The starting design is an antibody Fv, a paired VH and VL, posed against a DUF1918 domain-containing protein from Streptosporangiaceae. Every structure here, and every verdict on binding, was computed; nothing was measured.

Target sequence: MIPGQFTRRDQVAMRRAVVDGTPHRNTAVGEVIGGGHTVNHGTPYVLVCWPGPEGGTDAYHPDRLVRVQRDADGIPRATA

Starting design, VH then VL: VH: EVQLVESGGGLVQPGGSLRLSCAASGFTLRRFVMSWVRQAPGKGLEWVSVIMGTGRTDYADSVKGRFTISRHNSKNTLYLQMNSLRAEDTAVYYCARFKQGLDVWGQGTTVTVSS VL: DIVMTQSPSFLSASVGDRVTITCRASQGDIYEDLAWYQQKPGKAPKLLIYAASNLASGVPSRFSGSGSGTEFTLTISSLQPEDFATYYCQQYYNISSLTFGQGTKLEIK

In silico complex, binder last:
Amino acid sequence: MIPGQFTRRDQVAMRRAVVDGTPHRNTAVGEVIGGGHTVNHGTPYVLVCWPGPEGGTDAYHPDRLVRVQRDADGIPRATA
Amino acid sequence: EVQLVESGGGLVQPGGSLRLSCAASGFTLRRFVMSWVRQAPGKGLEWVSVIMGTGRTDYADSVKGRFTISRHNSKNTLYLQMNSLRAEDTAVYYCARFKQGLDVWGQGTTVTVSS
Amino acid sequence: DIVMTQSPSFLSASVGDRVTITCRASQGDIYEDLAWYQQKPGKAPKLLIYAASNLASGVPSRFSGSGSGTEFTLTISSLQPEDFATYYCQQYYNISSLTFGQGTKLEIK
């Protein structure tokens, strides 16, 4: 099970950009592609793939992420 | 255009040290999980180490405590510092980018540990 | 660490054959967090399949992957001469320990 109750293919954004800040149409939205706990310390992580030429793939603590859906104007909004 | 180029391999005696470099072009290295993978002569692929965008690192048990992965973000370069080298560390060392799987690999640099 | 075991370790087949290579994880469900790589002598590995079944860019459609959980397969539907290589599976369920299978060397008769 992926930490933070995320599942593979969930659409996510950085919490600071969407909940703590003001999101825009080009606020980054990524896809959850995995997650687990680190070997030595058991720290939870969510693996996110960010699309586009400036994208990447990295591991994030689940508290840094929020599940999103784009509204009618294309702006990502927190859903759960 | 996306490319990884390793350097710094060579012949070293047991107990010696060596630093490998991996120069990335065509992408921003710190946006990806990056890894070192090695292959001993006639053997299979062996994962060595990983570094996350946050700077967090992990190592295979066979190298833990002897090897250190690091990067220099402004130089877009990944490093592997290898200390207390042993004969069993003899291998071709690849750096690789993880996106969905290890999708970009360098051509490798050869490390030979021999007395 | 999650140990990945491939079967067979060595395989000889003819051009046009359908070839299947399997990969098993040593512990519980790794979901679809598995990749397949092709490596030719003297060359770096090349990603073939990610997420168990997704074909990487530029990979011929004769390659396919399947499976989930602990058992995975790589299939070549019609073997070509250029498919002579060693094939590796690799789990990334644990991003902090990206372990590979021991490899399957495929020879063309």

Residues are numbered sequentially along each chain. In the starting pose, both chains lay across the target's strands and nearby loops. VH R31, F32 and V33 sat near target residues E54 to T57. F98, K99 and Q100, in the third VH loop, reached a patch that includes target I33, L47, C49 and T57. On the VL side, D33 formed a salt bridge with target R8, while Y93 and I95 made backbone hydrogen bonds to target Y45. The site therefore mixes charged residues, exposed strand backbone and a greasy center. Each variant below was built on the working design, meaning the best one so far.

The first variant carried the swap R31S in VH. R31 used its side chain to hydrogen-bond to the backbone of target E54, packed against that residue, and shared a backbone-to-backbone hydrogen bond with target T57. The variant was predicted to bind worse, so the working design stayed as it was. Its modelled pose was too uncertain to read new contacts from. A likely reason is that serine is short and uncharged, a poor substitute for arginine beside an acidic residue.

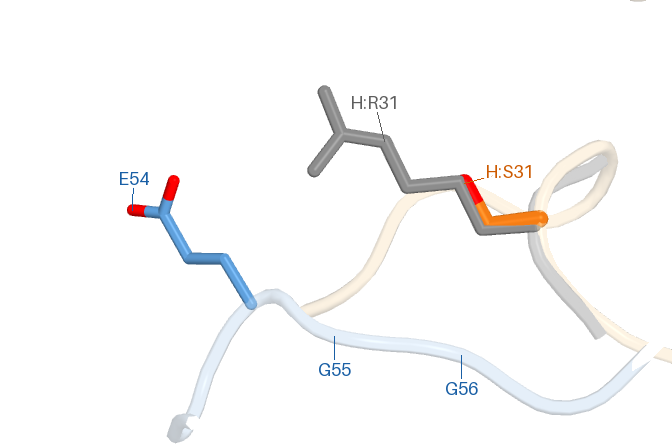
Close-up of VH R31S, with the old side chain in gray, the new one in orange and target residues E54, G55 and G56 in blue. Only one of the repeated predictions is pictured each time, with dashes for its possible hydrogen bonds; the text follows the consensus of the predictions, so the two can differ.

Next came F98V in VH. F98 packed against target L47 and T57 in the middle of the interface. This swap was expected to hurt badly, and it was not kept. No trustworthy new contacts could be assigned. Valine is still greasy, but it is smaller and has no aromatic ring, so it probably filled the space less well.

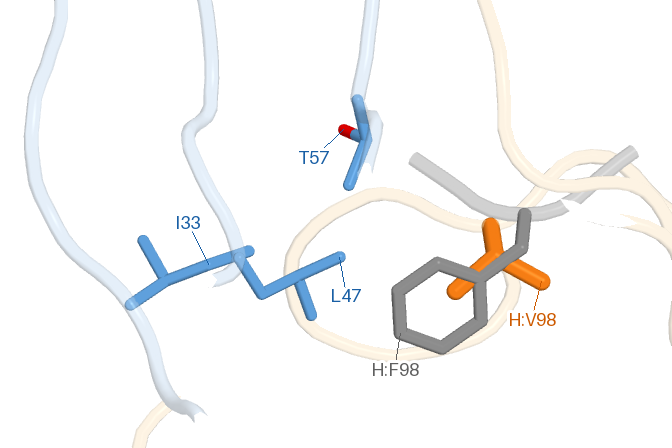
Close-up of VH F98V, with target residues I33, L47 and T57.

Two VH swaps were then made together, F32M and R56G. F32 packed on target G56, and R56 packed on target T38. The pair was predicted to bind worse than the working design, which was left unchanged. The pose could not be trusted in detail. Losing an aromatic ring and a long charged side chain may both have mattered, but this variant cannot say how much either contributed.

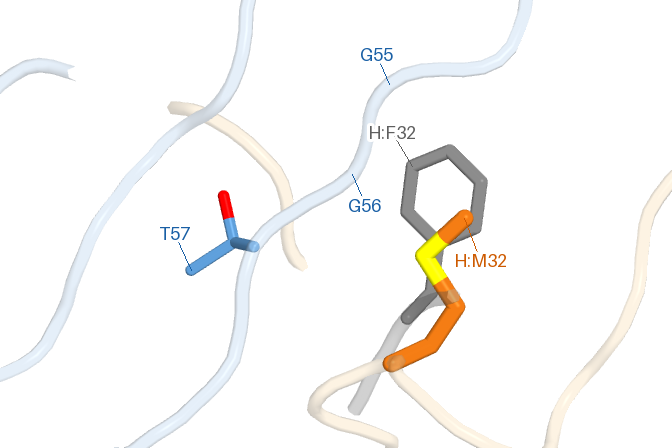
Close-up of VH F32M, with target residues G55, G56 and T57.

In the following variant, M52 in VH became glutamate, M52E. The methionine made only light contact with target D58 and A59. The swap was expected to hurt, and the working design carried on without it. The new side chain had no reliable placement, but putting a negative charge near the target's own acidic D58 is a plausible cause of trouble.

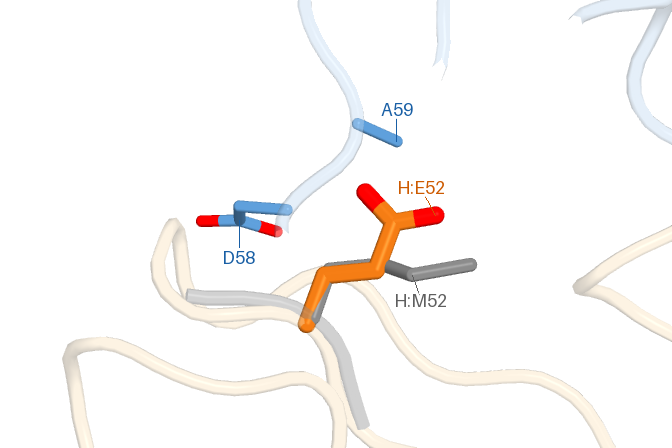
Close-up of VH M52E, laid onto the earlier design's pose, with target residues D58 and A59.

One swap in each chain came next: G53S in VH and I95V in VL. G53 made a backbone hydrogen bond to target D58. I95 made one to target Y45 and also packed on Y45 and L47. Together they were predicted to bind far worse, and neither was carried forward. The contacts were left unresolved. Serine adds bulk where glycine had none, and valine is slightly smaller than isoleucine, but the two effects cannot be separated here.

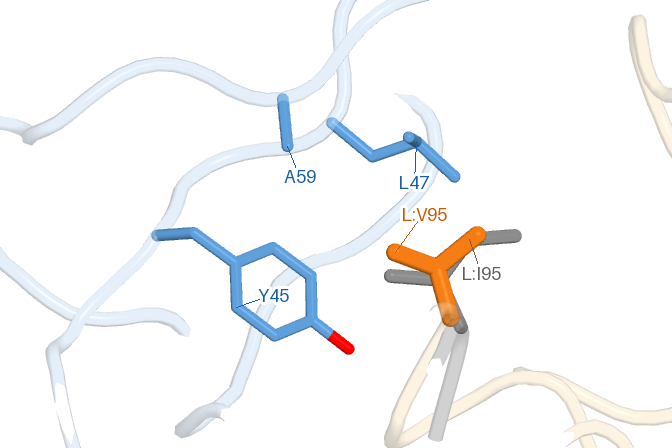
Close-up of VL I95V, with target residues Y45, L47 and A59.

The same VL position was then tried with a much larger residue, I95W, alone. The isoleucine it replaced had the contacts just described, a backbone hydrogen bond to target Y45 and packing on Y45 and L47. The variant was predicted to bind worse, leaving the working design in place. Its pose was not dependable. Tryptophan is greasy too, so size is the likelier problem: it may have been too big for the space isoleucine occupied.

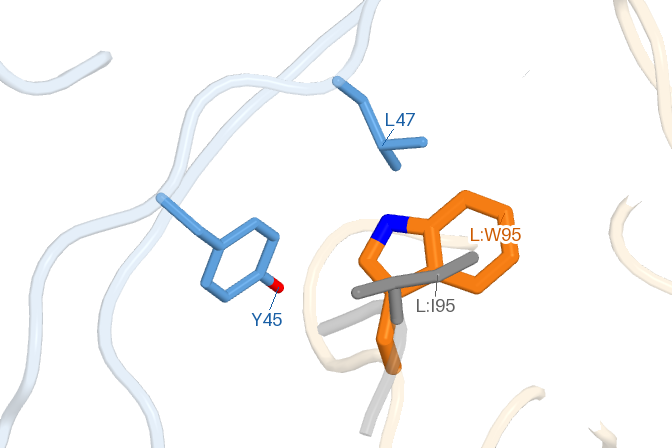
Close-up of VL I95W, with target residues Y45 and L47.

Its neighbor in VL was changed next, N94F. The asparagine lay close to target H37, V39 and Y45 but made only slight contact with them. Binding was predicted to be far worse, and the swap was dropped. Nothing firm can be said about where the phenylalanine went. It is bulkier than asparagine and lacks its polar group, either of which could count against it near histidine and tyrosine.

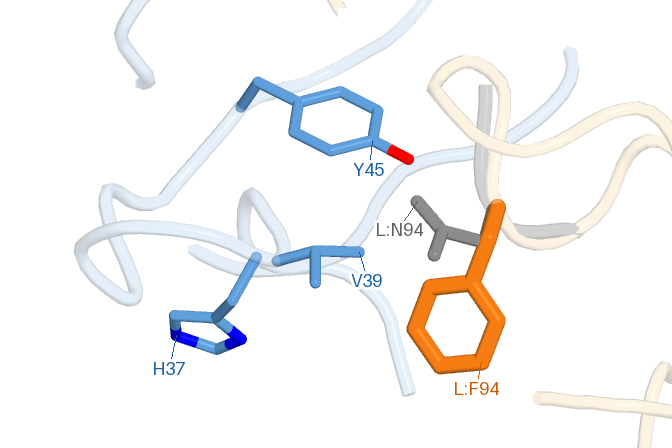
Close-up of VL N94F, with target residues H37, V39 and Y45.

Position 31 of VH came up again, this time as R31G. As before, the arginine hydrogen-bonded through its side chain to the backbone of target E54, packed on E54, and paired backbone to backbone with target T57. Removing the side chain altogether was expected to hurt a great deal, and the working design kept its arginine. The modelled complex was again unclear. Glycine, like serine, offers neither the reach nor the positive charge of arginine.

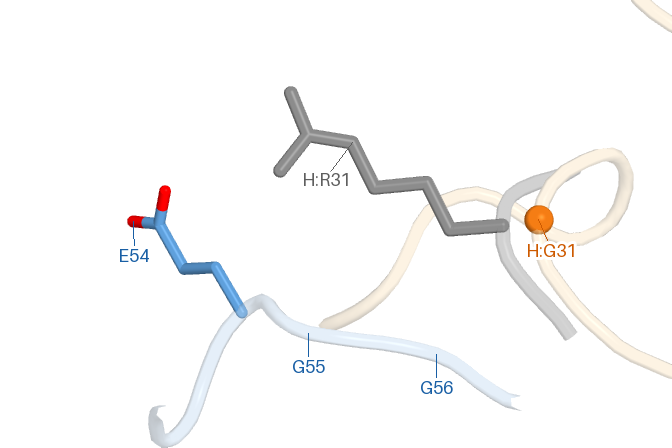
Close-up of VH R31G, with target residues E54, G55 and G56.

F32 in VH was then swapped for its close relative, F32Y. The phenylalanine packed on target G56. This variant was predicted to bind about as well as the working design, which was retained. Tyrosine packed on the same glycine. Keeping the aromatic ring probably kept the contact, and the added hydroxyl brought no visible gain.

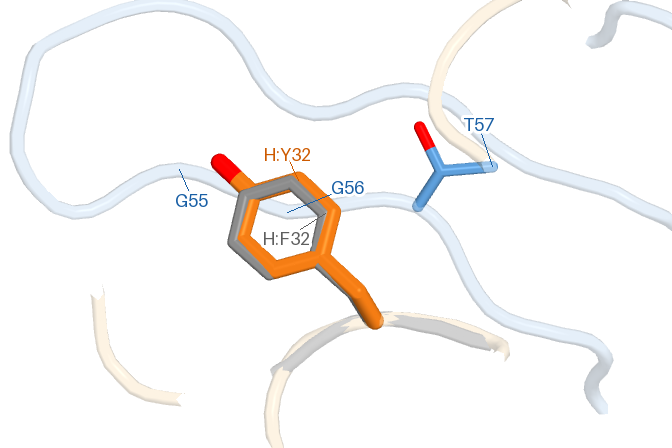
Close-up of VH F32Y, with target residues G55, G56 and T57.

Leucine was the next residue tried at VH position 98, as F98L. The phenylalanine there still packed on target L47 and T57. The prediction was a large loss of binding, and F98 stayed. The new pose was too doubtful to interpret. Leucine is greasy and fairly large, so its lack of an aromatic ring is the simplest suspect.

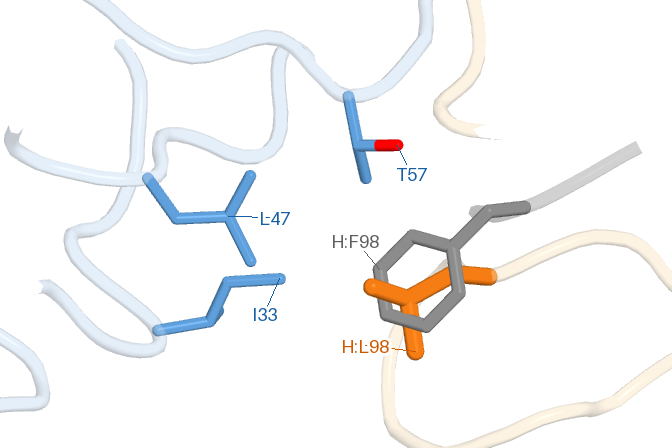
Close-up of VH F98L, with target residues I33, L47 and T57.

V33Y, also in VH, put a large aromatic residue where a small one had been. V33 shared a backbone-to-backbone hydrogen bond with target T57. The variant was predicted to bind far worse and was set aside. Its contacts could not be read with confidence. Tyrosine's extra bulk may have been hard to fit so close to the target's backbone.

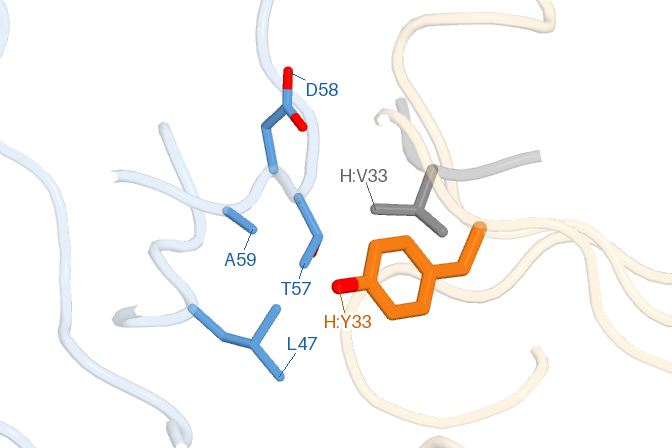
Close-up of VH V33Y, with target residues L47, T57, D58 and A59.

The next swap was Q100R in VH. Q100 packed on target I33 and C49, with target E31 nearby. This variant was predicted to bind far better and became the working design. R100 formed a salt bridge with E31 and still packed on C49, though the packing on I33 was gone. Elsewhere, VL E32 gained a salt bridge with target R9. Placing a positive charge by an acidic target residue is the likely source of the improvement.

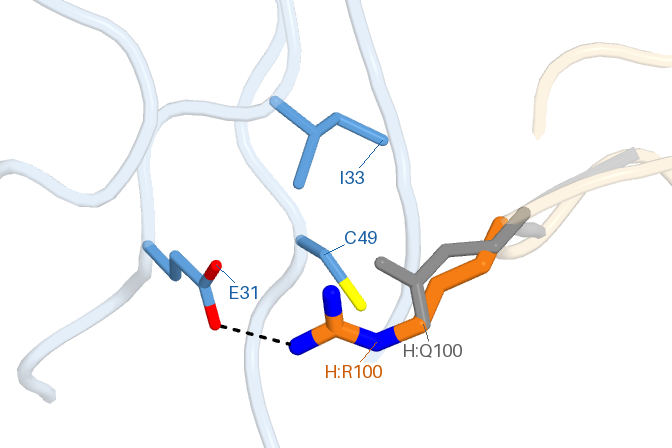
Close-up of VH Q100R, with target residues E31, I33 and C49.

On that new background, T54 in VH became serine, T54S. The threonine made only a faint contact with target D58. The swap was expected to help, and it was carried forward. Serine touched D58 just as faintly, so the contacts do not explain the gain.

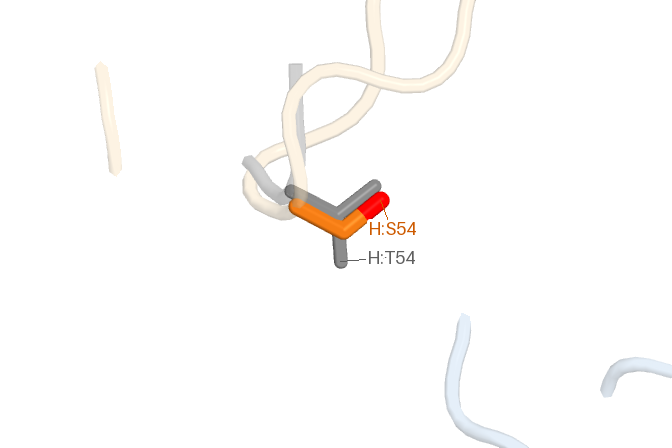
Close-up of VH T54S, where no target residue is close enough to be drawn.

Two VH swaps followed together, R56S and L102F. By now R56 only skimmed target T38, Y45 and A59, and L102 had no steady contact with the target. The pair was predicted to bind better and became the working design. S56 formed a hydrogen bond with target N40, F102 still had no steady contact, and F98 no longer packed on L47. The new polar contact may have helped, but the credit cannot be divided between the swaps.

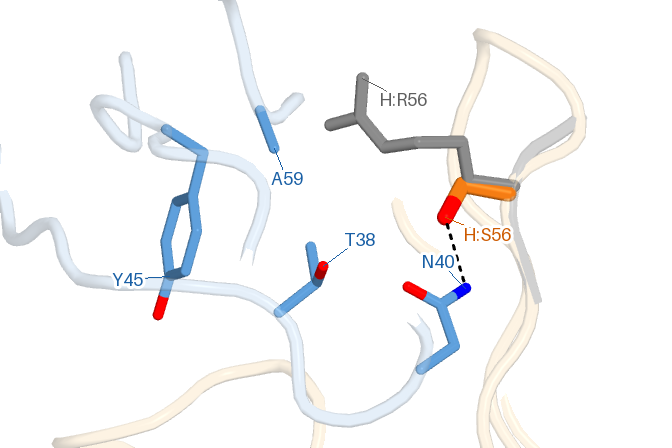
Close-up of VH R56S, with target residues T38, N40, Y45 and A59.

S56N then tested another small polar residue at that VH position. S56 had its hydrogen bond to target N40. The predicted binding was about the same, so the serine was kept. N56 had no steady contact with the target, and K99 stopped packing on target C49. Why those losses cost so little is not clear from the contacts.

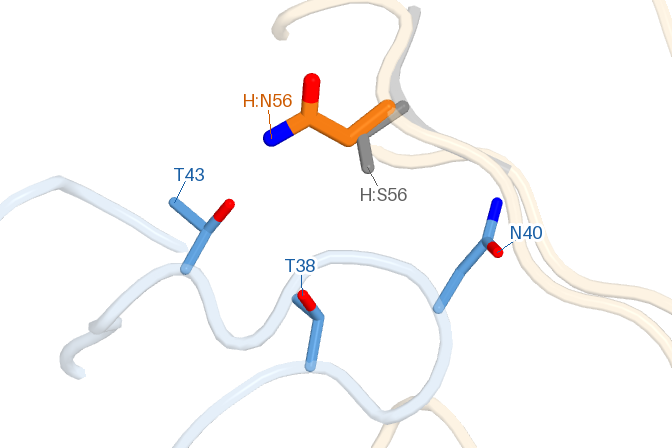
Close-up of VH S56N, with target residues T38, N40 and T43.

Position 98 in VH returned with a small polar residue, F98S. In the working design, F98 packed on target T57. The swap was predicted to make binding far worse, and it was rejected. S98 made only a slight contact with T57, and although R100 now packed on target I33, that did not make up the difference. Serine probably has too little greasy surface for this spot.

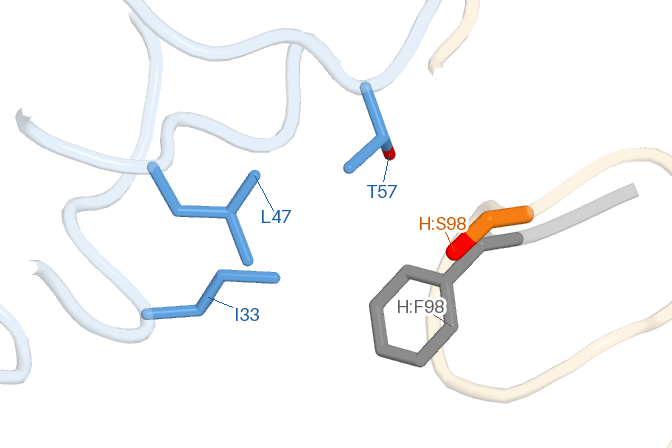
Close-up of VH F98S, with target residues I33, L47 and T57.

Isoleucine was tried in the same place, F98I, again replacing the ring that packed on target T57. It was expected to hurt, and the phenylalanine remained. I98 kept only a weak touch on T57, while F32 newly packed on that residue. Isoleucine is greasy but not aromatic, which fits a preference for phenylalanine.

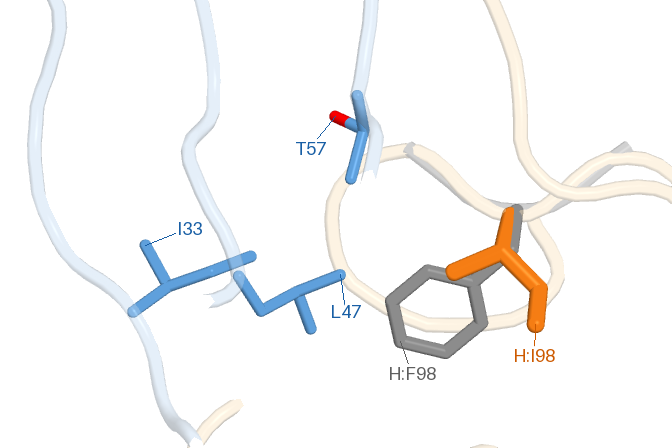
Close-up of VH F98I, with target residues I33, L47 and T57.

The last variant was D58F in VH. D58 used its side chain to hydrogen-bond to the backbone of target V39 and N40, and it packed on both. Predicted binding was about the same, so D58 was kept. F58 packed on target T38 and N40, and VL E32 gained packing on target R8. Greasy contact may have roughly offset the lost polar bonds.

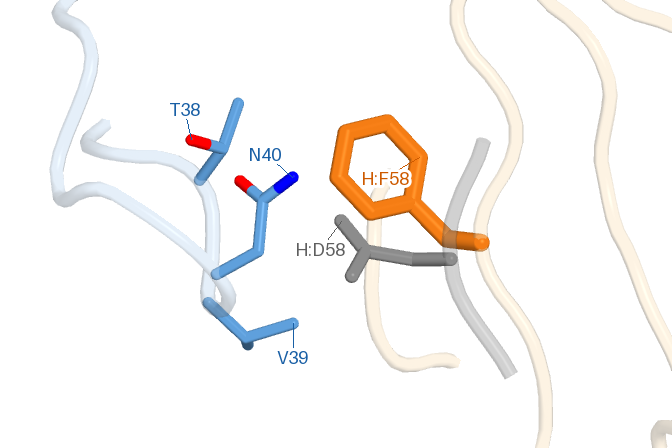
Close-up of VH D58F, with target residues T38, V39 and N40.

The best design overall was therefore the one carrying Q100R, T54S, R56S and L102F, all in VH. It was predicted to bind far better than the starting design.

Final design, VH then VL: VH: EVQLVESGGGLVQPGGSLRLSCAASGFTLRRFVMSWVRQAPGKGLEWVSVIMGSGSTDYADSVKGRFTISRHNSKNTLYLQMNSLRAEDTAVYYCARFKRGFDVWGQGTTVTVSS VL: DIVMTQSPSFLSASVGDRVTITCRASQGDIYEDLAWYQQKPGKAPKLLIYAASNLASGVPSRFSGSGSGTEFTLTISSLQPEDFATYYCQQYYNISSLTFGQGTKLEIK

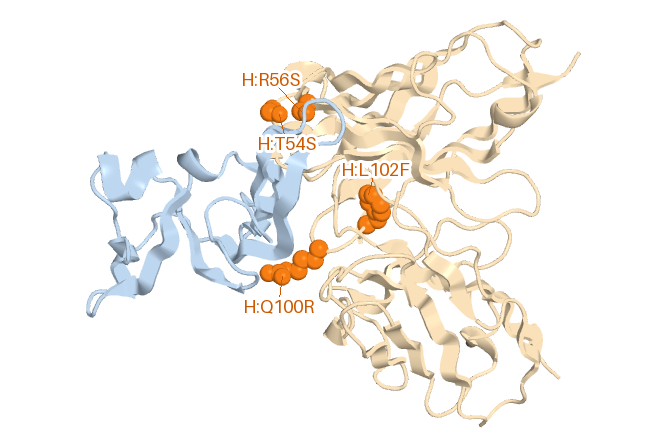
The whole final complex, with the target in pale blue, the binder in pale orange and the side chains that differ from the start shown as orange spheres.

What does this target want from a binder? The predictions favor charge matched to charge. Arginine at VH 100 facing target E31 accompanied the largest gain, and arginine at VH 31, beside target E54, was preferred to both serine and glycine. In the final model, VL E32 and D33 also form salt bridges with target R9 and R8, though neither was varied. A negative charge at VH 52, near target D58, is best avoided.

The center favors an aromatic residue at VH 98: valine, leucine, isoleucine and serine were all predicted to be worse than phenylalanine. VH 32 accepted either phenylalanine or tyrosine; methionine was tried only alongside another swap, so its own effect is unknown.

Where the chains run close to the target's backbone, fit seems to matter. The predictions favor valine over tyrosine at VH 33, isoleucine over tryptophan at VL 95, and asparagine over phenylalanine at VL 94. Keeping glycine at VH 53 is a cautious choice, since serine was tested there only together with I95V.

The edge of the VH footprint looks more forgiving. Serine and asparagine scored alike at VH 56, as did aspartate and phenylalanine at VH 58. Serine at VH 54 was favored for reasons the contacts do not show, and the separate value of phenylalanine at VH 102 remains open.